# A nanobody interface on a Castellaniella tautomerase family protein

## The starting design

The target was a tautomerase family protein from Castellaniella sp., and the binder a 125-residue nanobody.

Target sequence: MPFLKIHVAAQRSDEQKTHLVRECAQAVSTALDVPGRVVHVFLNAYGPESALIGQDPAAEMVLYELYLLEGRDTQEKEAAIAALNAVSERCLGVSAQATRSIIHDLARENYGTAGGISALKAGL

Starting nanobody: QVQLVESGGGSVQAGGSLRLSCAASGKTSEINVVGWFRQAPGKEREGVAALIVLLRNKYYADSVKGRFTVSLDNAKNTVYLQMNSLKPEDTALYYCAATTERIPEFLAVEKYSYWGQGTQVTVSA

The predicted pose of the binder on its target:
Amino acid sequence: MPFLKIHVAAQRSDEQKTHLVRECAQAVSTALDVPGRVVHVFLNAYGPESALIGQDPAAEMVLYELYLLEGRDTQEKEAAIAALNAVSERCLGVSAQATRSIIHDLARENYGTAGGISALKAGL
Amino acid sequence: QVQLVESGGGSVQAGGSLRLSCAASGKTSEINVVGWFRQAPGKEREGVAALIVLLRNKYYADSVKGRFTVSLDNAKNTVYLQMNSLKPEDTALYYCAATTERIPEFLAVEKYSYWGQGTQVTVSA
Repeated sequence: MPFLKIHVAAQRSDEQKTHLVRECAQAVSTALDVPGRVVHVFLNAYGPESALIGQDPAAEMVLYELYLLEGRDTQEKEAAIAALNAVSERCLGVSAQATRSIIHDLARENYGTAGGISALKAGL
Repeated sequence: QVQLVESGGGSVQAGGSLRLSCAASGKTSEINVVGWFRQAPGKEREGVAALIVLLRNKYYADSVKGRFTVSLDNAKNTVYLQMNSLKPEDTALYYCAATTERIPEFLAVEKYSYWGQGTQVTVSA
């Protein structure tokens, strides 16, 4: 933990998507000052049949969903949002104006850690 | 074996700020949680703030939320407590504490094994 889900409503190569995943993992690790081994990233890509952005079939978007255990302050969350926007622009050429982030702040009882133990019970 | 040394205490007028430091030495790589505690005269020691070292998650007593911030400088093995908007009721001897164990209650005094000597904070009206 953290977990990041990336939703890409843009047609990009597998290489660009792999690069985005790696760069986002680094950005989250740096912004939250956590080791890379605790950061997990998943990407879904959507064609025009599976996404509609503001009624414009040619519009592109990146949506980030970042899942955090509770105990992060506003400044850390703002840094992560800004860093992720910069990665989508750098890696995919998707404007920061076309990128959104949702932060899911999880209570410790709402995150199951490895071995089926909640973060609360594991003392995280 | 972990040693903790607090510094940065002092006197300040209400509304002021102080920054406490907790320097850790010894087997610091084994520390899981660092906590800040305080004890006012005639009262029991109470939890103020805690930081989970690996994930940098932070927990605060309700009485200090929004005013106090705990942080870690891992390169210096030092944990800080930034205390803003100080009130006379914040007057206490402040302790840094650590545990090498995983604990479910981060502000519980009995869960911590290593303690500093304390640093006095006095807030005048």

Residues are numbered sequentially along each chain, not by an antibody scheme. None of these binders was made or tested, so all structures and binding effects are predictions.

The nanobody's CDR2 lay against two target loops, Asp33–Pro35 and Glu70–Asp73, while its CDR3 met the target's Arg108 and C-terminal Gly123 and Leu124. Each variant was built on the best design so far, called the reference, and compared with it.

## CDR2 and the target's loops

The first variant combined N57P and P104E. The binder's Asn57 had hydrogen-bonded to the backbone of target Glu70, and Pro104's backbone to target Arg108. Per the model, binding moved sharply downward. No reliable pose emerged, perhaps because proline cannot donate a hydrogen bond, though the new glutamate may have contributed.

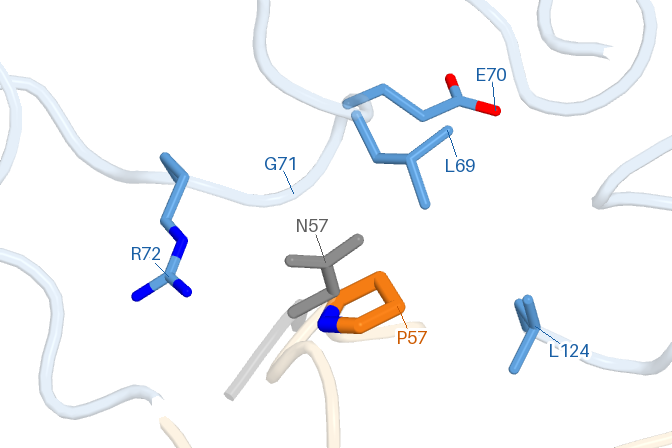
N57P beside target Glu70, Gly71 and Arg72, with the old side chain gray, the new one orange and target residues blue. Only one of the repeated predictions is pictured each time, with dashes for its possible hydrogen bonds; only those that persist from model to model count as bonds in the text.

R56H and N57K replaced an arginine that packed against target Asp33 and formed a salt bridge with it, along with the asparagine bonded to Glu70. The pair rendered the modelled binder far less sticky, with no dependable placement. Histidine is shorter and usually uncharged, and lysine may have been repelled by target Arg72.

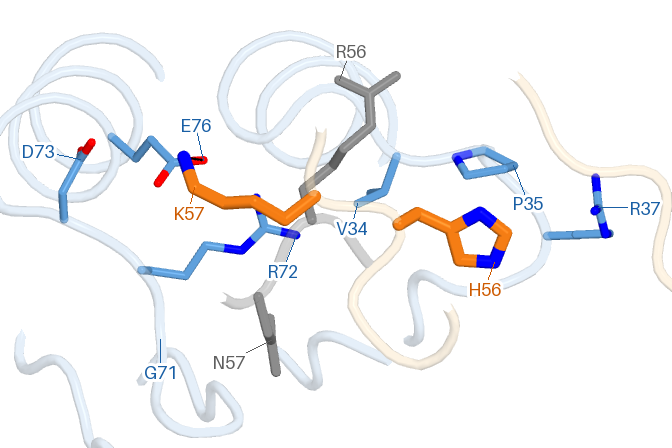
R56H and N57K near target Pro35, Arg72 and Asp73.

R56K and N57Y altered the same two contacts. This variant's predicted binding fell far short of the reference, and its pose was uncertain. Lysine preserved the charge, which made the bulky tyrosine the likelier culprit.

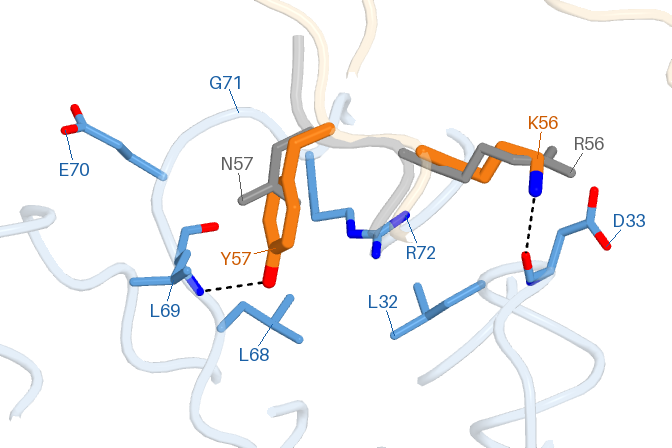
R56K and N57Y near target Asp33, Glu70 and Gly71.

K58Y was paired with R102F in CDR3. Lys58 had made a backbone-to-backbone hydrogen bond with target Gly71 and salt bridges with Asp73 and Glu76, whereas Arg102 only grazed the target's C-terminus. The substitutions greatly weakened predicted binding and left no trustworthy pose. Removing a positive charge beside two acidic residues was a plausible cause.

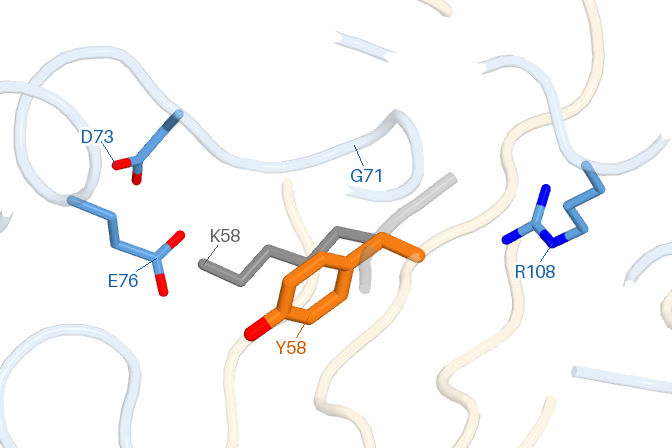
K58Y near target Gly71, Asp73 and Glu76.

## CDR3 and the target's Arg108

R102F was next combined with F106E, which removed a ring resting on target Arg108, Gly123 and Leu124. Going by the prediction, this probably impaired binding severely. The complex could not be placed reliably; glutamate might complement an arginine, but would poorly replace nonpolar packing.

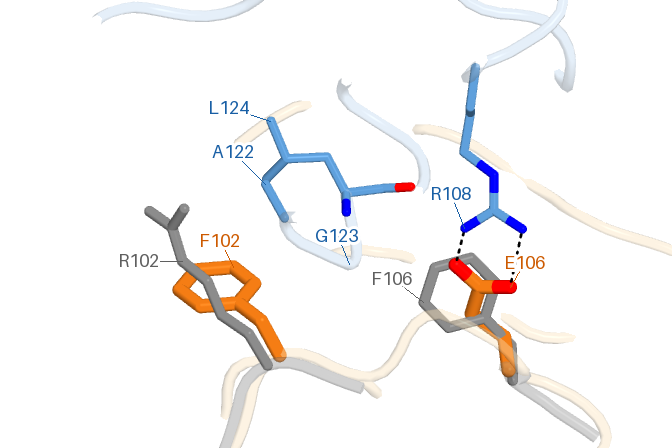
R102F and F106E near target Arg108 and Ala122–Leu124.

P104V and S113D changed the proline whose backbone bonded to target Arg108 and a serine with no consistent target contact. The predicted result: a worse binder. Without a dependable pose, the contacts offered no explanation.

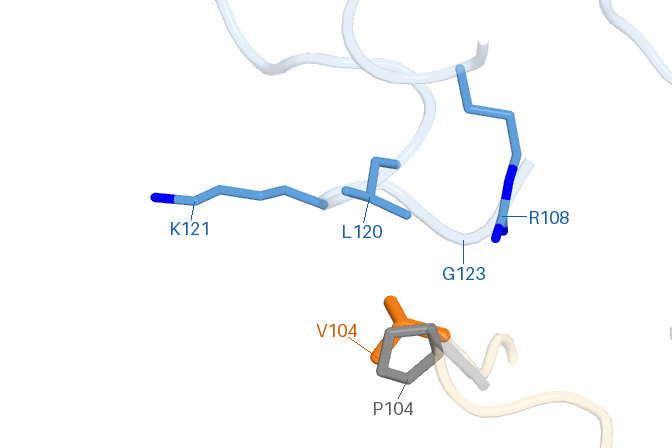
P104V near target Arg108, Leu120 and Lys121.

## Nonpolar contacts and the target's Asp33

L55W and N57L replaced a leucine that lay against target Val38 and Leu124, its backbone bonded to Arg72, and the asparagine bonded to Glu70. Computed binding dropped steeply. No convincing pose was found, possibly because tryptophan was too large for the leucine's space.

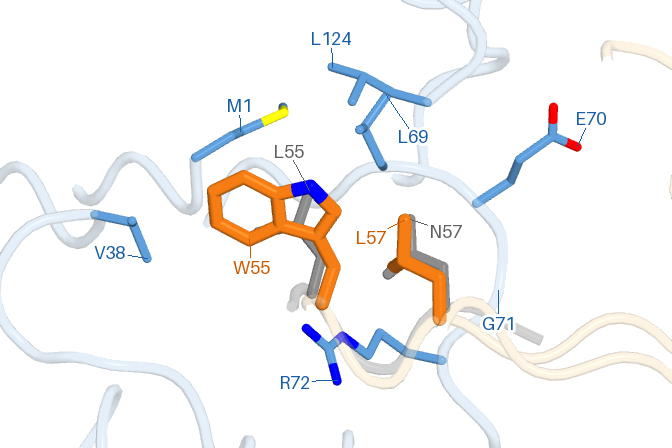
L55W and N57L near target Val38, Glu70, Arg72 and Leu124.

I52F came with Y59F. Ile52 had only brushed target Leu124, while Tyr59 packed against Glu70 and Arg108 and hydrogen-bonded to Leu124's backbone. The pair made the modelled binder stickier, and this variant became the reference. Phe52 rested on target Gly123 and Leu124, and Phe59 on Glu70, Gly71 and Arg108. The added packing apparently outweighed the lost hydrogen bonds from the tyrosine and from binder Asn57.

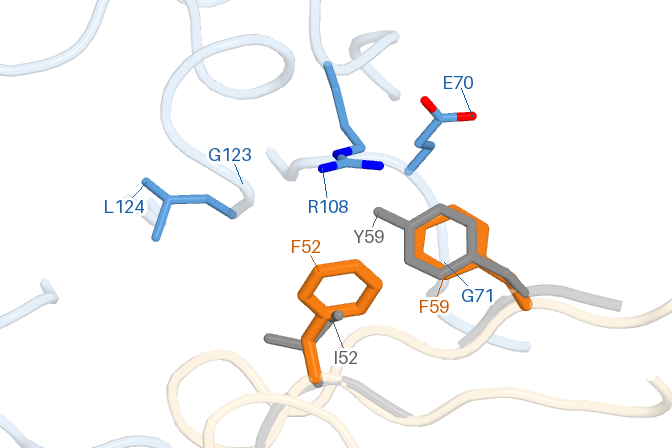
I52F and Y59F near target Glu70, Arg108, Gly123 and Leu124.

R56K then accompanied P104M. Arg56 had engaged target Asp33 through packing, a salt bridge and a hydrogen bond to its backbone; Pro104 bonded to Arg108 and touched Leu120. The variant outperformed the reference in predicted binding, and both substitutions were carried forward. Lys56 lost the salt bridge but kept the other contacts. Met104 retained the backbone bond and reached target Lys121 as well as Leu120, while binder Arg102 settled against Gly123. Methionine's longer reach may have helped, although neither substitution was tried alone.

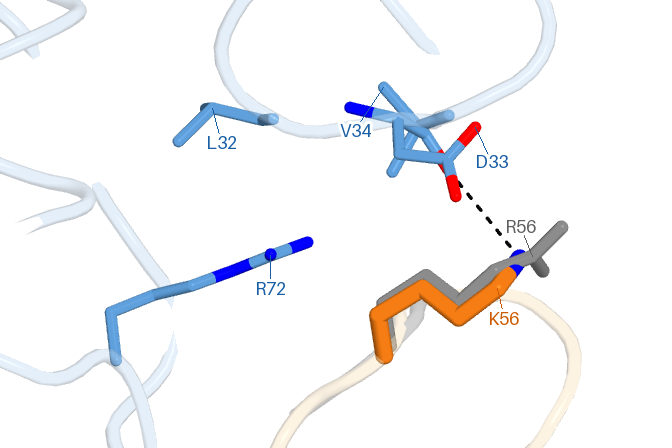
R56K near target Leu32, Asp33 and Arg72.

K56S and F106L replaced the lysine holding target Asp33 and a phenylalanine now in only faint contact with Arg108. They weakened predicted binding considerably. Ser56 merely skimmed target Leu32, Asp33 and Arg72, and Leu106 stayed marginal. Binder Ile103 also lost its backbone bond to Arg108, and Met104 its contact with Lys121. Serine was probably too short to hold Asp33.

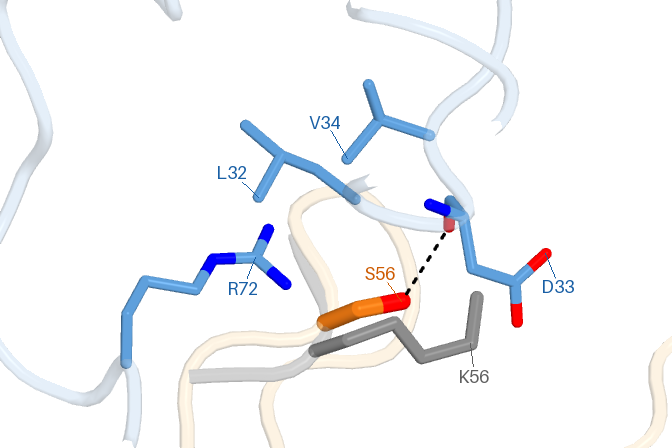
K56S near target Leu32, Asp33 and Arg72.

L54V and N57L changed residues that packed against target Pro35 and Gly71, respectively. In the model, this probably impaired binding. Leu57 touched target Leu69, Gly71 and Arg72, but Val54 scarcely reached Pro35. Binder Lys58 no longer sat close to the like charge of Arg72, yet Ile103 lost its bond to Arg108. The extra packing at 57 seemingly could not offset these losses.

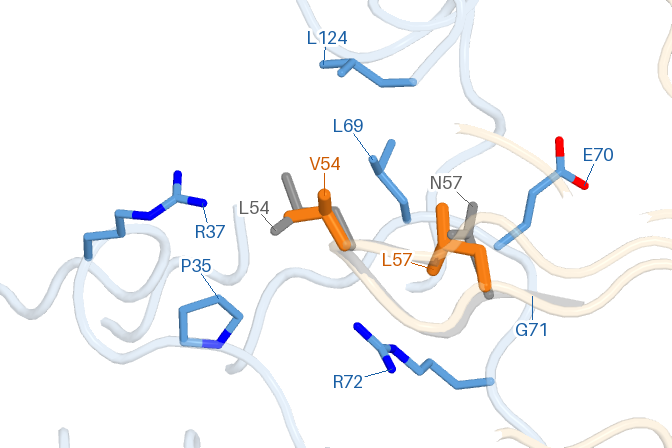
L54V and N57L near target Pro35, Leu69, Gly71 and Arg72.

L55V and F59N shortened the leucine that contacted target Val38 and Arg72 and removed the ring lying on Glu70. The prediction: a much worse binder. Its placement was unreliable, plausibly because two nonpolar supports shrank at once.

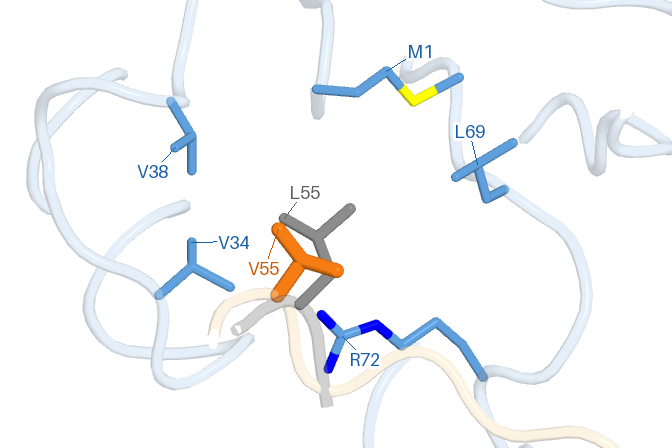
L55V near target Val34, Val38 and Arg72.

## Contacts from both binder loops

F52I restored the original residue where phenylalanine packed against target Leu124, and F106L again replaced the ring that grazed Arg108. Per the model, binding moved upward, making this the reference. Ile52 kept the Leu124 contact, and Leu106 now packed against Arg108. Leucine may have fitted the arginine's aliphatic stem better. The result also suggested that the ring at 52 was dispensable, and that K56S drove the earlier loss with F106L.

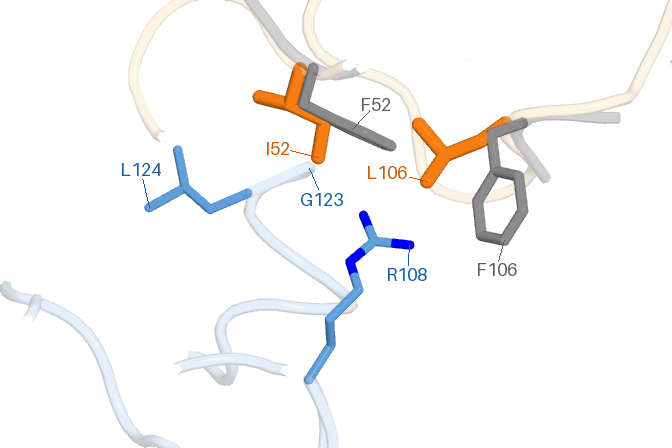
F52I and F106L near target Arg108, Gly123 and Leu124.

K56I and L106Y altered the contacts with target Asp33 and Arg108, respectively. They rendered the binder much less sticky in the model, with no settled pose. Isoleucine offered no side-chain donor for Asp33's backbone, and tyrosine may have fitted poorly beside Arg108.

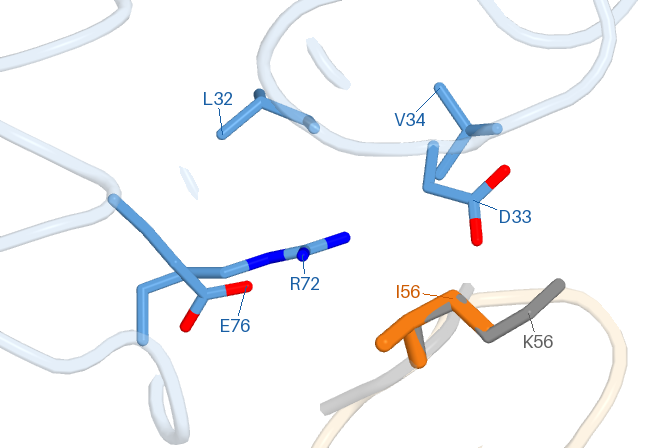
K56I, laid onto the earlier design's pose, near target Asp33 and Arg72.

K58S was combined with I103N. Lys58 had bonded to target Gly71 and formed a salt bridge with Glu76, despite lying near positive Arg72; Ile103's backbone bonded to Arg108. The variant badly underperformed the reference in computed binding and could not be placed with confidence. Losing the salt bridge may have mattered, as may making 103 polar.

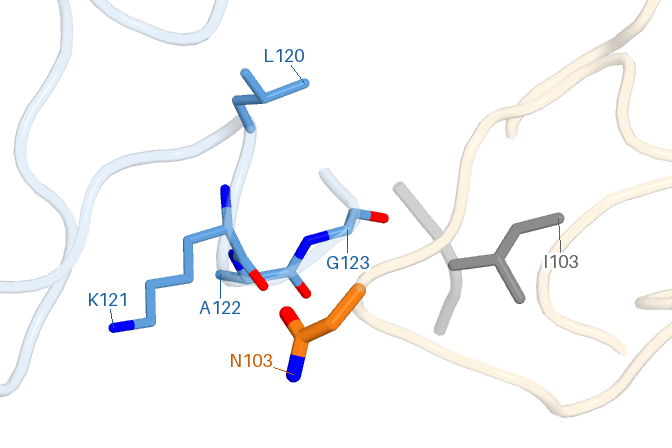
I103N, laid onto the earlier design's pose, near target Leu120–Gly123.

K56R and M104V replaced the lysine on target Asp33 and the methionine that bonded to Arg108 and covered Leu120 and Lys121. Together they greatly weakened predicted binding. Arg56 regained the salt bridge, but Val104 no longer reached Lys121, and binder Ile103 lost its bond to Arg108. A loosened CDR3 thus seemed the likelier cause.

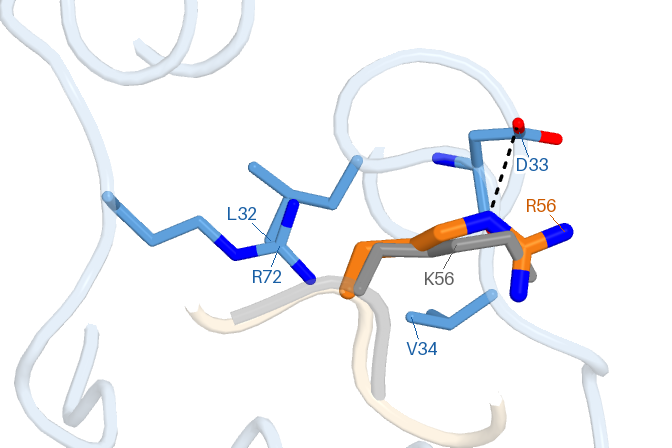
K56R near target Leu32, Asp33 and Arg72.

I52Y and K58Y put tyrosines in place of the isoleucine on target Leu124 and the lysine engaging Gly71 and Glu76. According to the model, they probably impaired binding heavily, and no credible pose remained. Phenylalanine had been accommodated at 52, so suspicion fell on the added hydroxyl or, again, on losing Lys58.

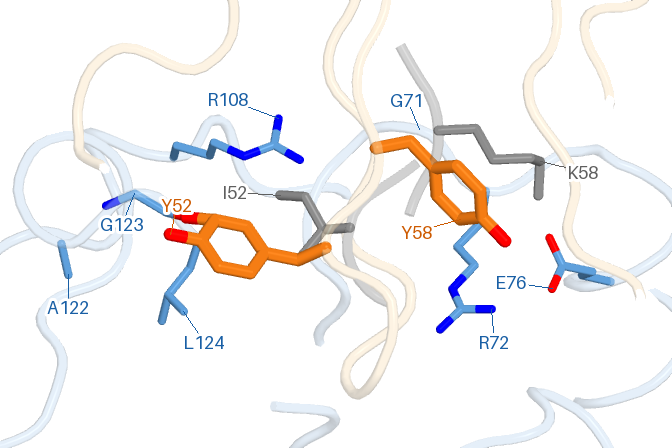
I52Y and K58Y near target Gly71, Glu76 and Leu124.

## The resulting design

The best design overall came from the F52I and F106L variant and differed from the start by R56K, Y59F, P104M and F106L. It was predicted to bind far better than the start, with moderate confidence in its interface.

Final nanobody: QVQLVESGGGSVQAGGSLRLSCAASGKTSEINVVGWFRQAPGKEREGVAALIVLLKNKFYADSVKGRFTVSLDNAKNTVYLQMNSLKPEDTALYYCAATTERIMELLAVEKYSYWGQGTQVTVSA

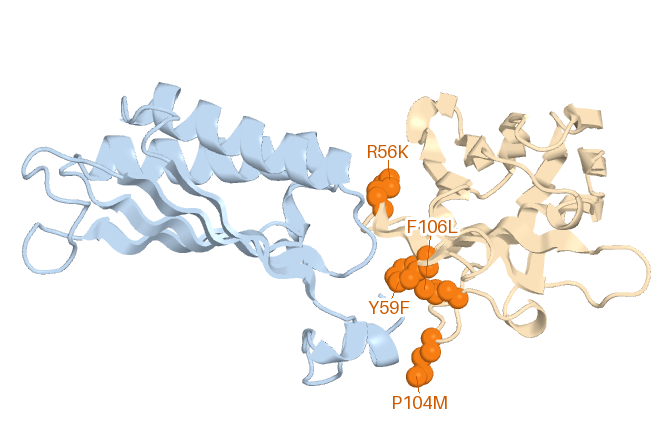
The final complex, with the target pale blue, the binder pale orange and side chains that differ from the start as orange spheres.

## What the target wants from a binder

Because substitutions always came in pairs, these preferences are inferences. In CDR2, the predictions favored a long, positive hydrogen-bond donor at 56 for target Asp33, asparagine at 57 for Glu70 and Gly71, and lysine at 58 for Glu76. Around them, they favored nonpolar side chains: isoleucine or phenylalanine at 52 on target Leu124, leucines at 54 and 55 on Pro35 and Val38, and phenylalanine at 59 on Glu70 and Arg108.

In CDR3, they favored backbone hydrogen bonds from 103 and 104 to target Arg108, a long, flexible methionine at 104 across Leu120 and Lys121, and leucine at 106 against Arg108.

The predictions argued against replacing binder Asn57 or Lys58, as every variant doing so fell behind. They also disfavored histidine, serine or isoleucine at 56, valine at 54, 55 or 104, tryptophan at 55, asparagine at 59 or 103, phenylalanine at 102, tyrosine at 52 or 106, and acidic substitutions in CDR3.